A binder at this site has to satisfy exposed backbone groups along a β-strand while covering a surface where hydrophobic side chains lie among charged ones. The target was a NUDIX domain-containing protein from an Anaerolineae bacterium, and the binder was a nanobody.

Target sequence: MMLGKFIVNVEGAITHEGRYLLGVRGKGETHEAGVLSLIGGKVEPDDISEGILEATLWRELKEEISLEVGSMVYVESHSFAVDPEKPVVDVVFLCQYIGGEPSITDPNEVEALYWMTAKAIQDDPHIPSWTRNSVAKAEQVRLRLGW

Starting nanobody: DVQLVESGGGLVQAGGSLRVSCAASGRSISTFDVGWFRQAPGKEREFVAAISGGGGSTYYADSVKGRFTISRDSAKNTVYLQMNSLKPEDTAVYYCAAREVVVRTGPIRPYYFDYWGQGTQVTVSS

The predicted pose of the binder on its target:
């Protein structure tokens, strides 16, 4: 039993020209294979640095999909526990796409990447509500910043 | 942004053929996934066929395999659905949908489409 430990997950609402980059989870994602979601990753136990949330997200985007982002702005955080012994803190950042030619490093984790408008994301009931909500909030932040 | 306009619907006798078109404007859709969906009165919208961006792989619902063919004419920024051996149960409004693919290594899935057309009616009489 692990007392007081959380998995720390970070996700990027990556924006370019008013659209968001979303990924379809690959077969290796036992619980959510085929589900459209934000790209992200977990803070690793060996990661010790300042700004660890942003550094983790930057690394995951570069390593998993060869994407470069500039500014990262906090949007929201959640906690949940699908497994009661593995509670999660999930942090969402709005990220400005600045470069890279996106690719998929591991198809078992991500099998597709799409640019989608915020409206299409809101209107598709096959997209999980938490992803639709995170993008809606990211869109509010994006418009406030004038991005 | 992309605008999609379907055309070519109409009335056709069972056993006949019809081709519907999806013309795109605003941006080239040569690298987009494009799908055809249909909705009969009182039924949920269902997947019919799709063509992947780039490579042009095609996918079909079991109910239309061997009868329908999806194709792309990139020069005209248009996707076609050729419908042969039509049956009364093919009667529906046919919708075109598209999404911008950055990269895909997995199967084409029949949801998460971004842009939608307004539909064209296909009616198959017995």

All structures and effects on binding described here came from computer prediction, not from experiment. Residues are numbered sequentially along each chain, without an antibody numbering scheme.

The nanobody initially engaged the target mainly through its CDR3 loop, which ran alongside the target's Glu111 to Trp115. Each round applied one or more swaps to the best design so far, called the reference.

## Round 1

Tyr111→Arg/Asp114→Glu came out far behind in the prediction. In the reference, these CDR3 residues lay against the target's His126 and hydrogen-bonded to its Thr117, respectively. The variant had no reliable placement. A longer acid may have misaligned the hydrogen bonds, but the new positive charge could equally have been responsible.

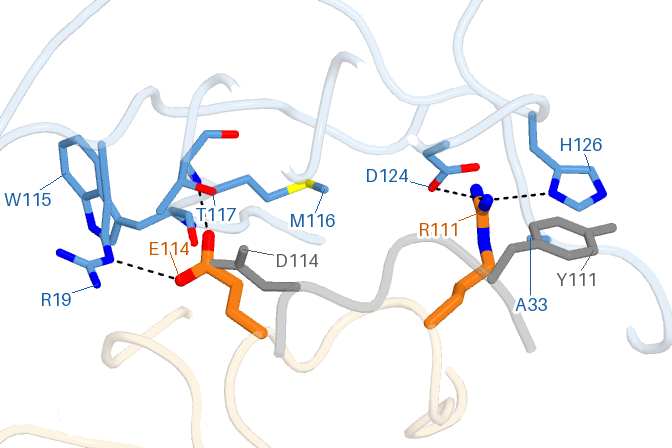
Tyr111→Arg/Asp114→Glu near target Thr117 and His126, with old side chains gray, new ones orange and target residues blue. In every panel, a dashed line is a polar contact in that particular model; only those that persist from model to model count as bonds in the text.

## Round 2

With Tyr112→His, the prediction fell far behind the reference. This CDR3 tyrosine had nestled among the target's Val24, Leu36, Met116, His126 and Ile127, hydrogen-bonding to the backbone of Gly34 and Leu36. The variant could not be positioned with confidence, perhaps because histidine is shorter and covers less hydrophobic surface.

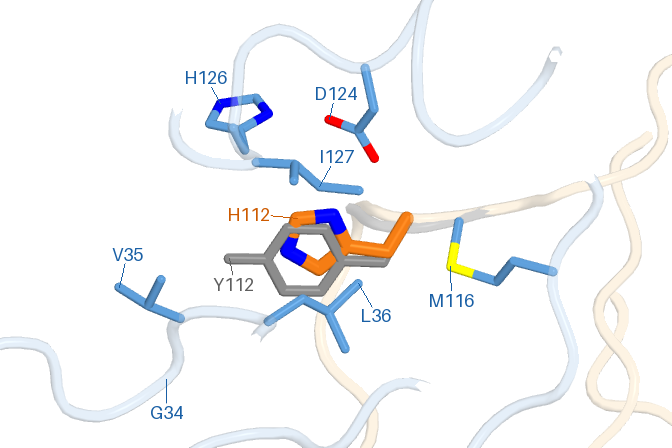
Tyr112→His beside target Gly34, Leu36, Met116 and His126.

## Round 3

Val102→Ile/Tyr111→Trp also finished far behind in the prediction. The binder's Val102, in CDR3, had been surrounded by the target's Leu21, Pro102, Leu113, Tyr114 and Trp115. Both swaps added bulk, and the binding mode became uncertain. Crowding was plausible at either position.

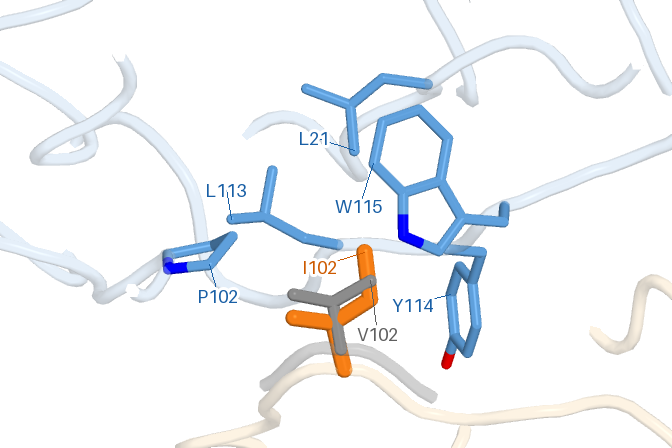
Val102→Ile among target Leu21, Pro102, Leu113 and Trp115.

## Round 4

Tyr112→Leu left the design far behind in the prediction, without a dependable arrangement on the target. Leucine is hydrophobic but cannot hydrogen-bond through its side chain. Taken with the histidine result, this suggested that the pocket favored tyrosine's combination of a broad ring and a far-reaching hydroxyl.

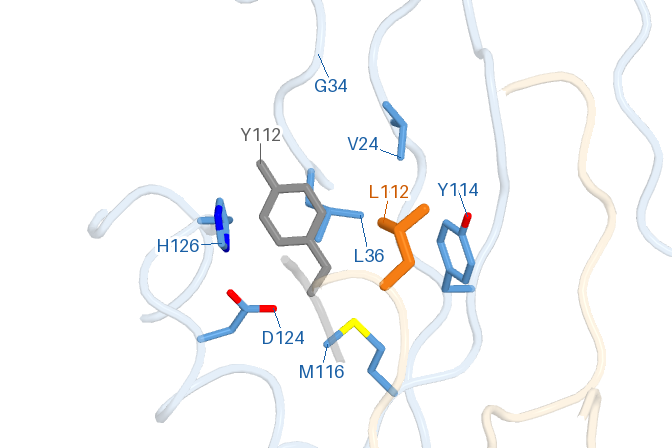
Tyr112→Leu near target Val24, Gly34, Leu36 and Met116.

## Round 5

The prediction put Arg104→Lys/Tyr112→Ile far behind, and no credible complex emerged. The binder's Arg104, in CDR3, had rested against target Ala112, and lysine preserved its charge. Losing the tyrosine seemed sufficient explanation given rounds 2 and 4, although the lysine's own effect remained unknown.

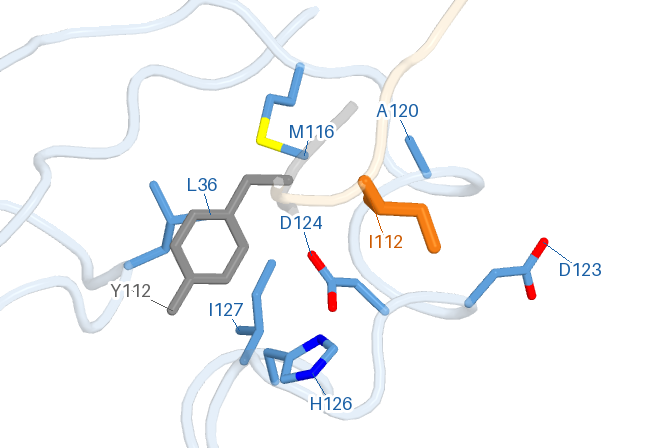
Tyr112→Ile near target Leu36, Met116, His126 and Ile127.

## Round 6

Ser28→Thr/Thr105→Val came out ahead in the prediction and became the reference. Binder position 28, in CDR1, had no consistent target contact before or after. In CDR3, Val105 gave up threonine's side-chain hydrogen bond to the backbone of target Glu111 but kept the bond between their backbones. It also extended its packing from target Ile104 to Pro107 and Glu111.

Valine resembles threonine with a methyl in place of the hydroxyl, which may have suited these largely nonpolar neighbors. Neither swap was tested alone, so the credit could not be assigned.

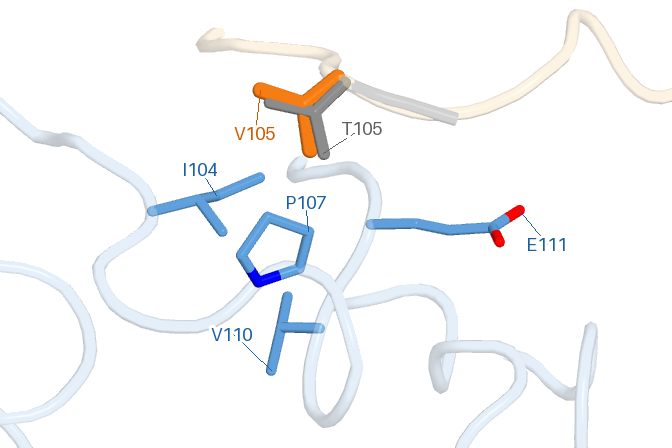
Thr105→Val beside target Ile104, Pro107 and Glu111.

## Round 7

Arg99→Phe dropped far behind the new reference in the prediction. This CDR3 arginine had both leaned against and hydrogen-bonded to target Tyr114. Phenylalanine offers a flat surface but no hydrogen-bond donor, which may explain why the variant found no well-defined position.

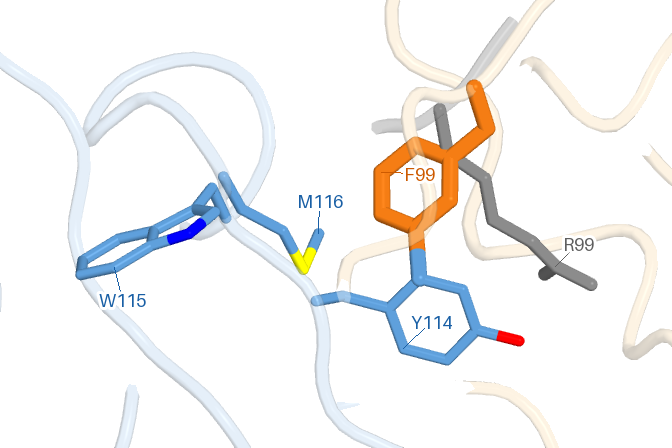
Arg99→Phe near target Tyr114, Trp115 and Met116.

## Round 8

Phe113→Asp came out far behind in the prediction. This CDR3 phenylalanine had only grazed the target's Met116, Ala120 and Asp124, and aspartate just brushed Ala120.

The larger changes occurred elsewhere. Binder Arg99 lost its hydrogen bond to target Tyr114, Glu100 its packing against target Trp115, and Tyr112 its hydrogen bond to target Gly34. New contacts, from binder Asp33 to target Tyr114 and from binder Tyr111 to target Val24 and Gly34, evidently did not compensate. The phenylalanine may therefore have supported the loop's shape.

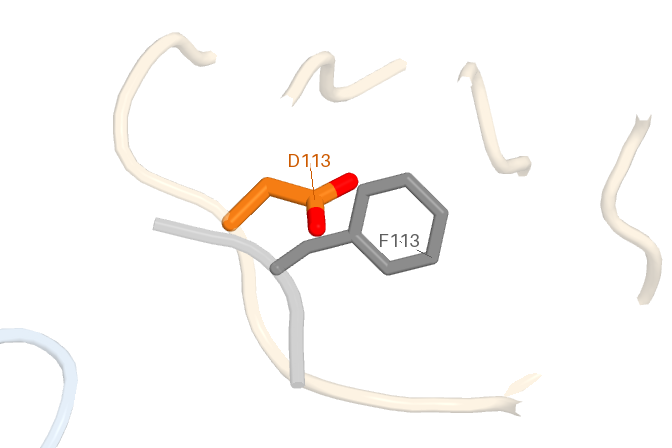
Phe113→Asp, with no target residue close enough to be drawn.

## Round 9

Tyr111→Val moved ahead in the prediction and was carried forward alongside Thr28 and Val105. Valine lay against target His126 just as tyrosine had, so the contacts did not explain the gain. A compact side chain may have fitted the loop better. That would agree with the arginine and tryptophan results, though both involved a second swap.

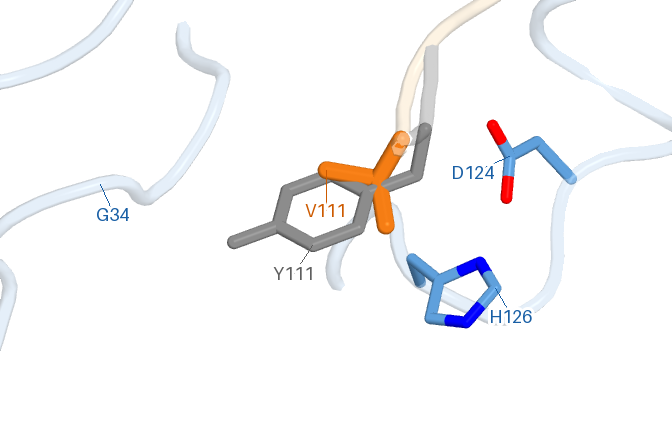
Tyr111→Val near target Gly34, Asp124 and His126.

## Round 10

For Arg27→Ser/Val103→Leu, the prediction landed far behind and gave no trustworthy placement. Serine removed a CDR1 positive charge near target Arg19, which should in principle ease repulsion. The binder's Val103, in CDR3, had contacted the target's Ser103 and Ile104 and paired backbones with its Leu113. Leucine favors strands less than β-branched valine and may have disturbed that pairing, but the swaps were not separated.

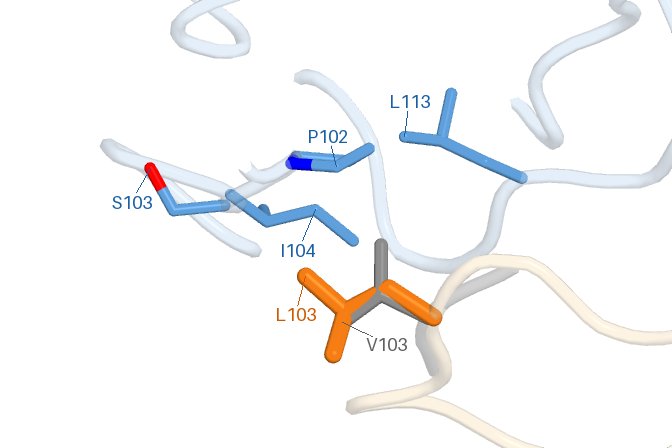
Val103→Leu beside target Ser103, Ile104 and Leu113.

## Round 11

Arg109→Lys/Asp114→Leu trailed far behind in the prediction, with the binding mode unresolved. The binder's Arg109, in CDR3, had formed a salt bridge with target Glu111. Lysine kept the charge with less reach, while leucine could not reproduce aspartate's hydrogen bonds to target Thr117. Either change could have mattered.

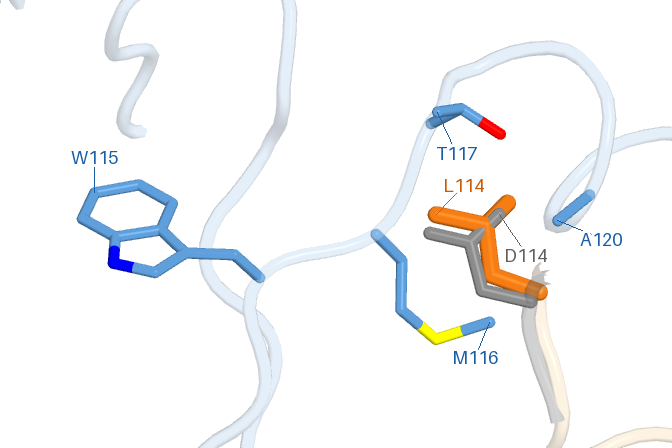
Asp114→Leu near target Met116, Thr117 and Ala120, with the variant laid onto the earlier design's pose.

## Round 12

On its own, Asp114→Gln came out far behind in the prediction and could not be reliably placed. Aspartate had bonded to both the backbone and side chain of target Thr117 while contacting Met116 and Ala120. Glutamine is polar, but longer and neutral. Together with the glutamate and leucine variants, this pointed to a preference for a short carboxylate.

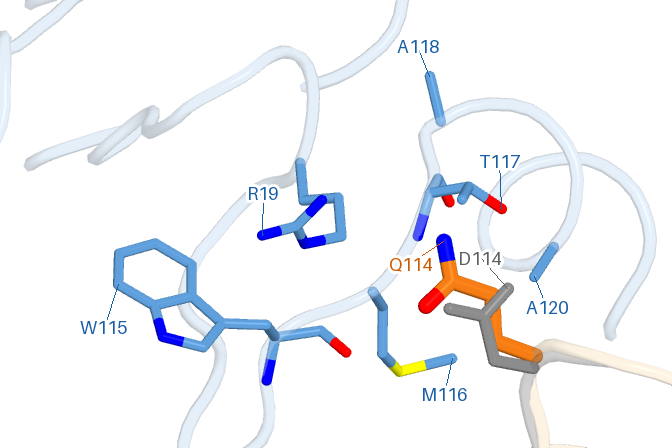
Asp114→Gln near target Met116, Thr117 and Ala120, with the variant laid onto the earlier design's pose.

## Round 13

Pro107→Tyr/Tyr115→Leu ended far behind in the prediction. These CDR3 residues had touched the target's Lys27 and Thr117, respectively, whereas the variant's orientation was uncertain. Removing proline may have loosened the loop, or the lost aromatic ring may have mattered.

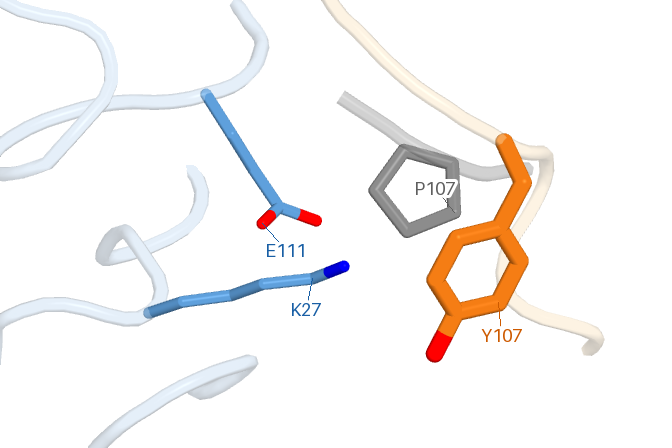
Pro107→Tyr near target Lys27 and Glu111.

## Round 14

Glu100→Ser sent the design far behind in the prediction. This CDR3 glutamate had formed a salt bridge with target Arg19, lain against target Trp115 and hydrogen-bonded to it backbone to backbone. No convincing complex remained, probably because serine lacks both the charge and the length for the side-chain contacts.

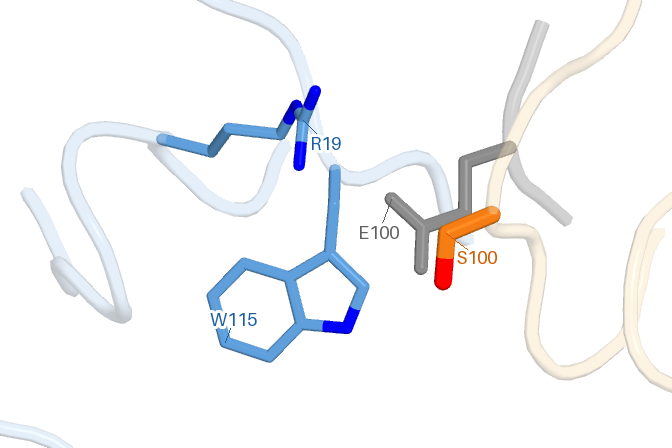
Glu100→Ser beside target Arg19 and Trp115.

## Round 15

The prediction placed Phe113→Val far behind, without a settled binding mode. The phenylalanine's marginal target contacts did not explain so large a loss. Since a small hydrophobic residue and an acidic one had both fared poorly, the ring probably served a structural role within the nanobody.

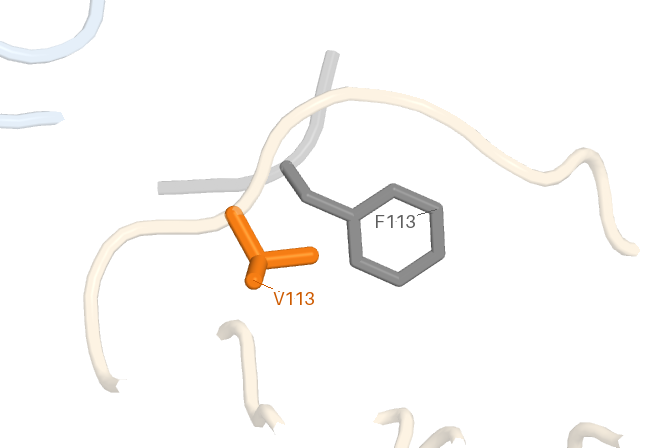
Phe113→Val, with no target residue near enough to be shown.

## Round 16

Arg109→Phe came out far behind in the prediction. Phenylalanine retained the contact with target Gly34 but lost the salt bridge to target Glu111. Packing alone apparently could not replace that pairing, and the confounded lysine variant left open whether positive charge alone would suffice.

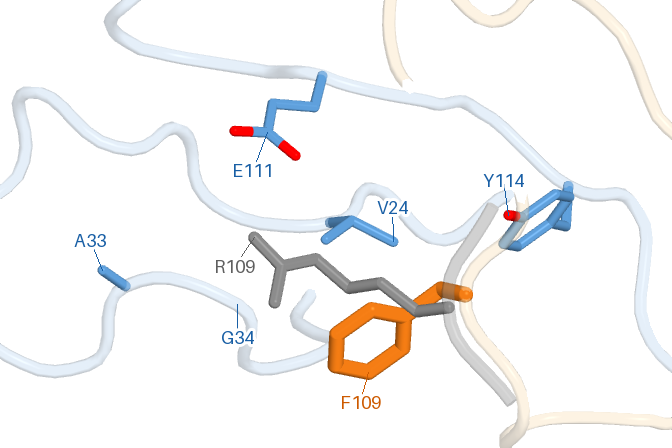
Arg109→Phe near target Val24, Gly34 and Glu111.

## The resulting design

The best design was the reference from round 9, carrying Ser28→Thr/Thr105→Val/Tyr111→Val. It came out far ahead of the starting nanobody in the prediction, with a confidently modelled interface.

Final nanobody: DVQLVESGGGLVQAGGSLRVSCAASGRTISTFDVGWFRQAPGKEREFVAAISGGGGSTYYADSVKGRFTISRDSAKNTVYLQMNSLKPEDTAVYYCAAREVVVRVGPIRPVYFDYWGQGTQVTVSS

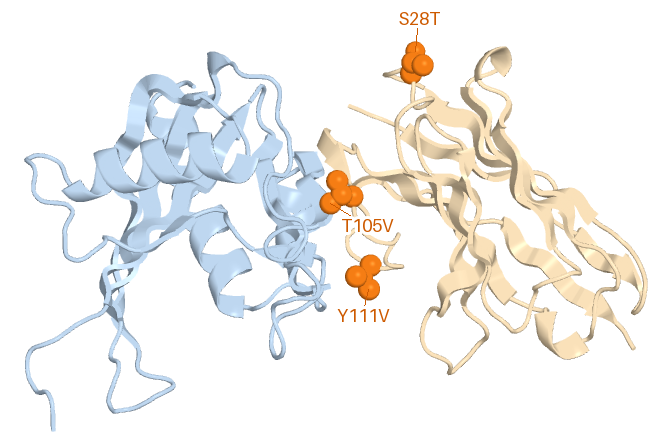
The whole final complex, with the target pale blue, the binder pale orange and the side chains changed from the start as orange spheres.

## What this target wants from a binder

The predictions favored a CDR3 that pairs its backbone with the target's Glu111, Leu113 and Trp115, with compact valines at binder positions 102, 103 and 105, although none of these valines was tested in isolation. Valine was also preferred to tyrosine at binder position 111, against target His126.

Around that strand, they favored tyrosine at binder position 112 for the pocket by target Leu36, and a short acid at 114 for target Thr117. They also favored glutamate at 100 facing target Arg19, and arginines at 99 and 109 facing target Tyr114 and Glu111.

The changes to avoid, on these predictions, were trading those polar partners for hydrophobic or shorter groups, lengthening binder Asp114, and replacing the rings of binder Tyr112 or Phe113, even though the latter scarcely met the target.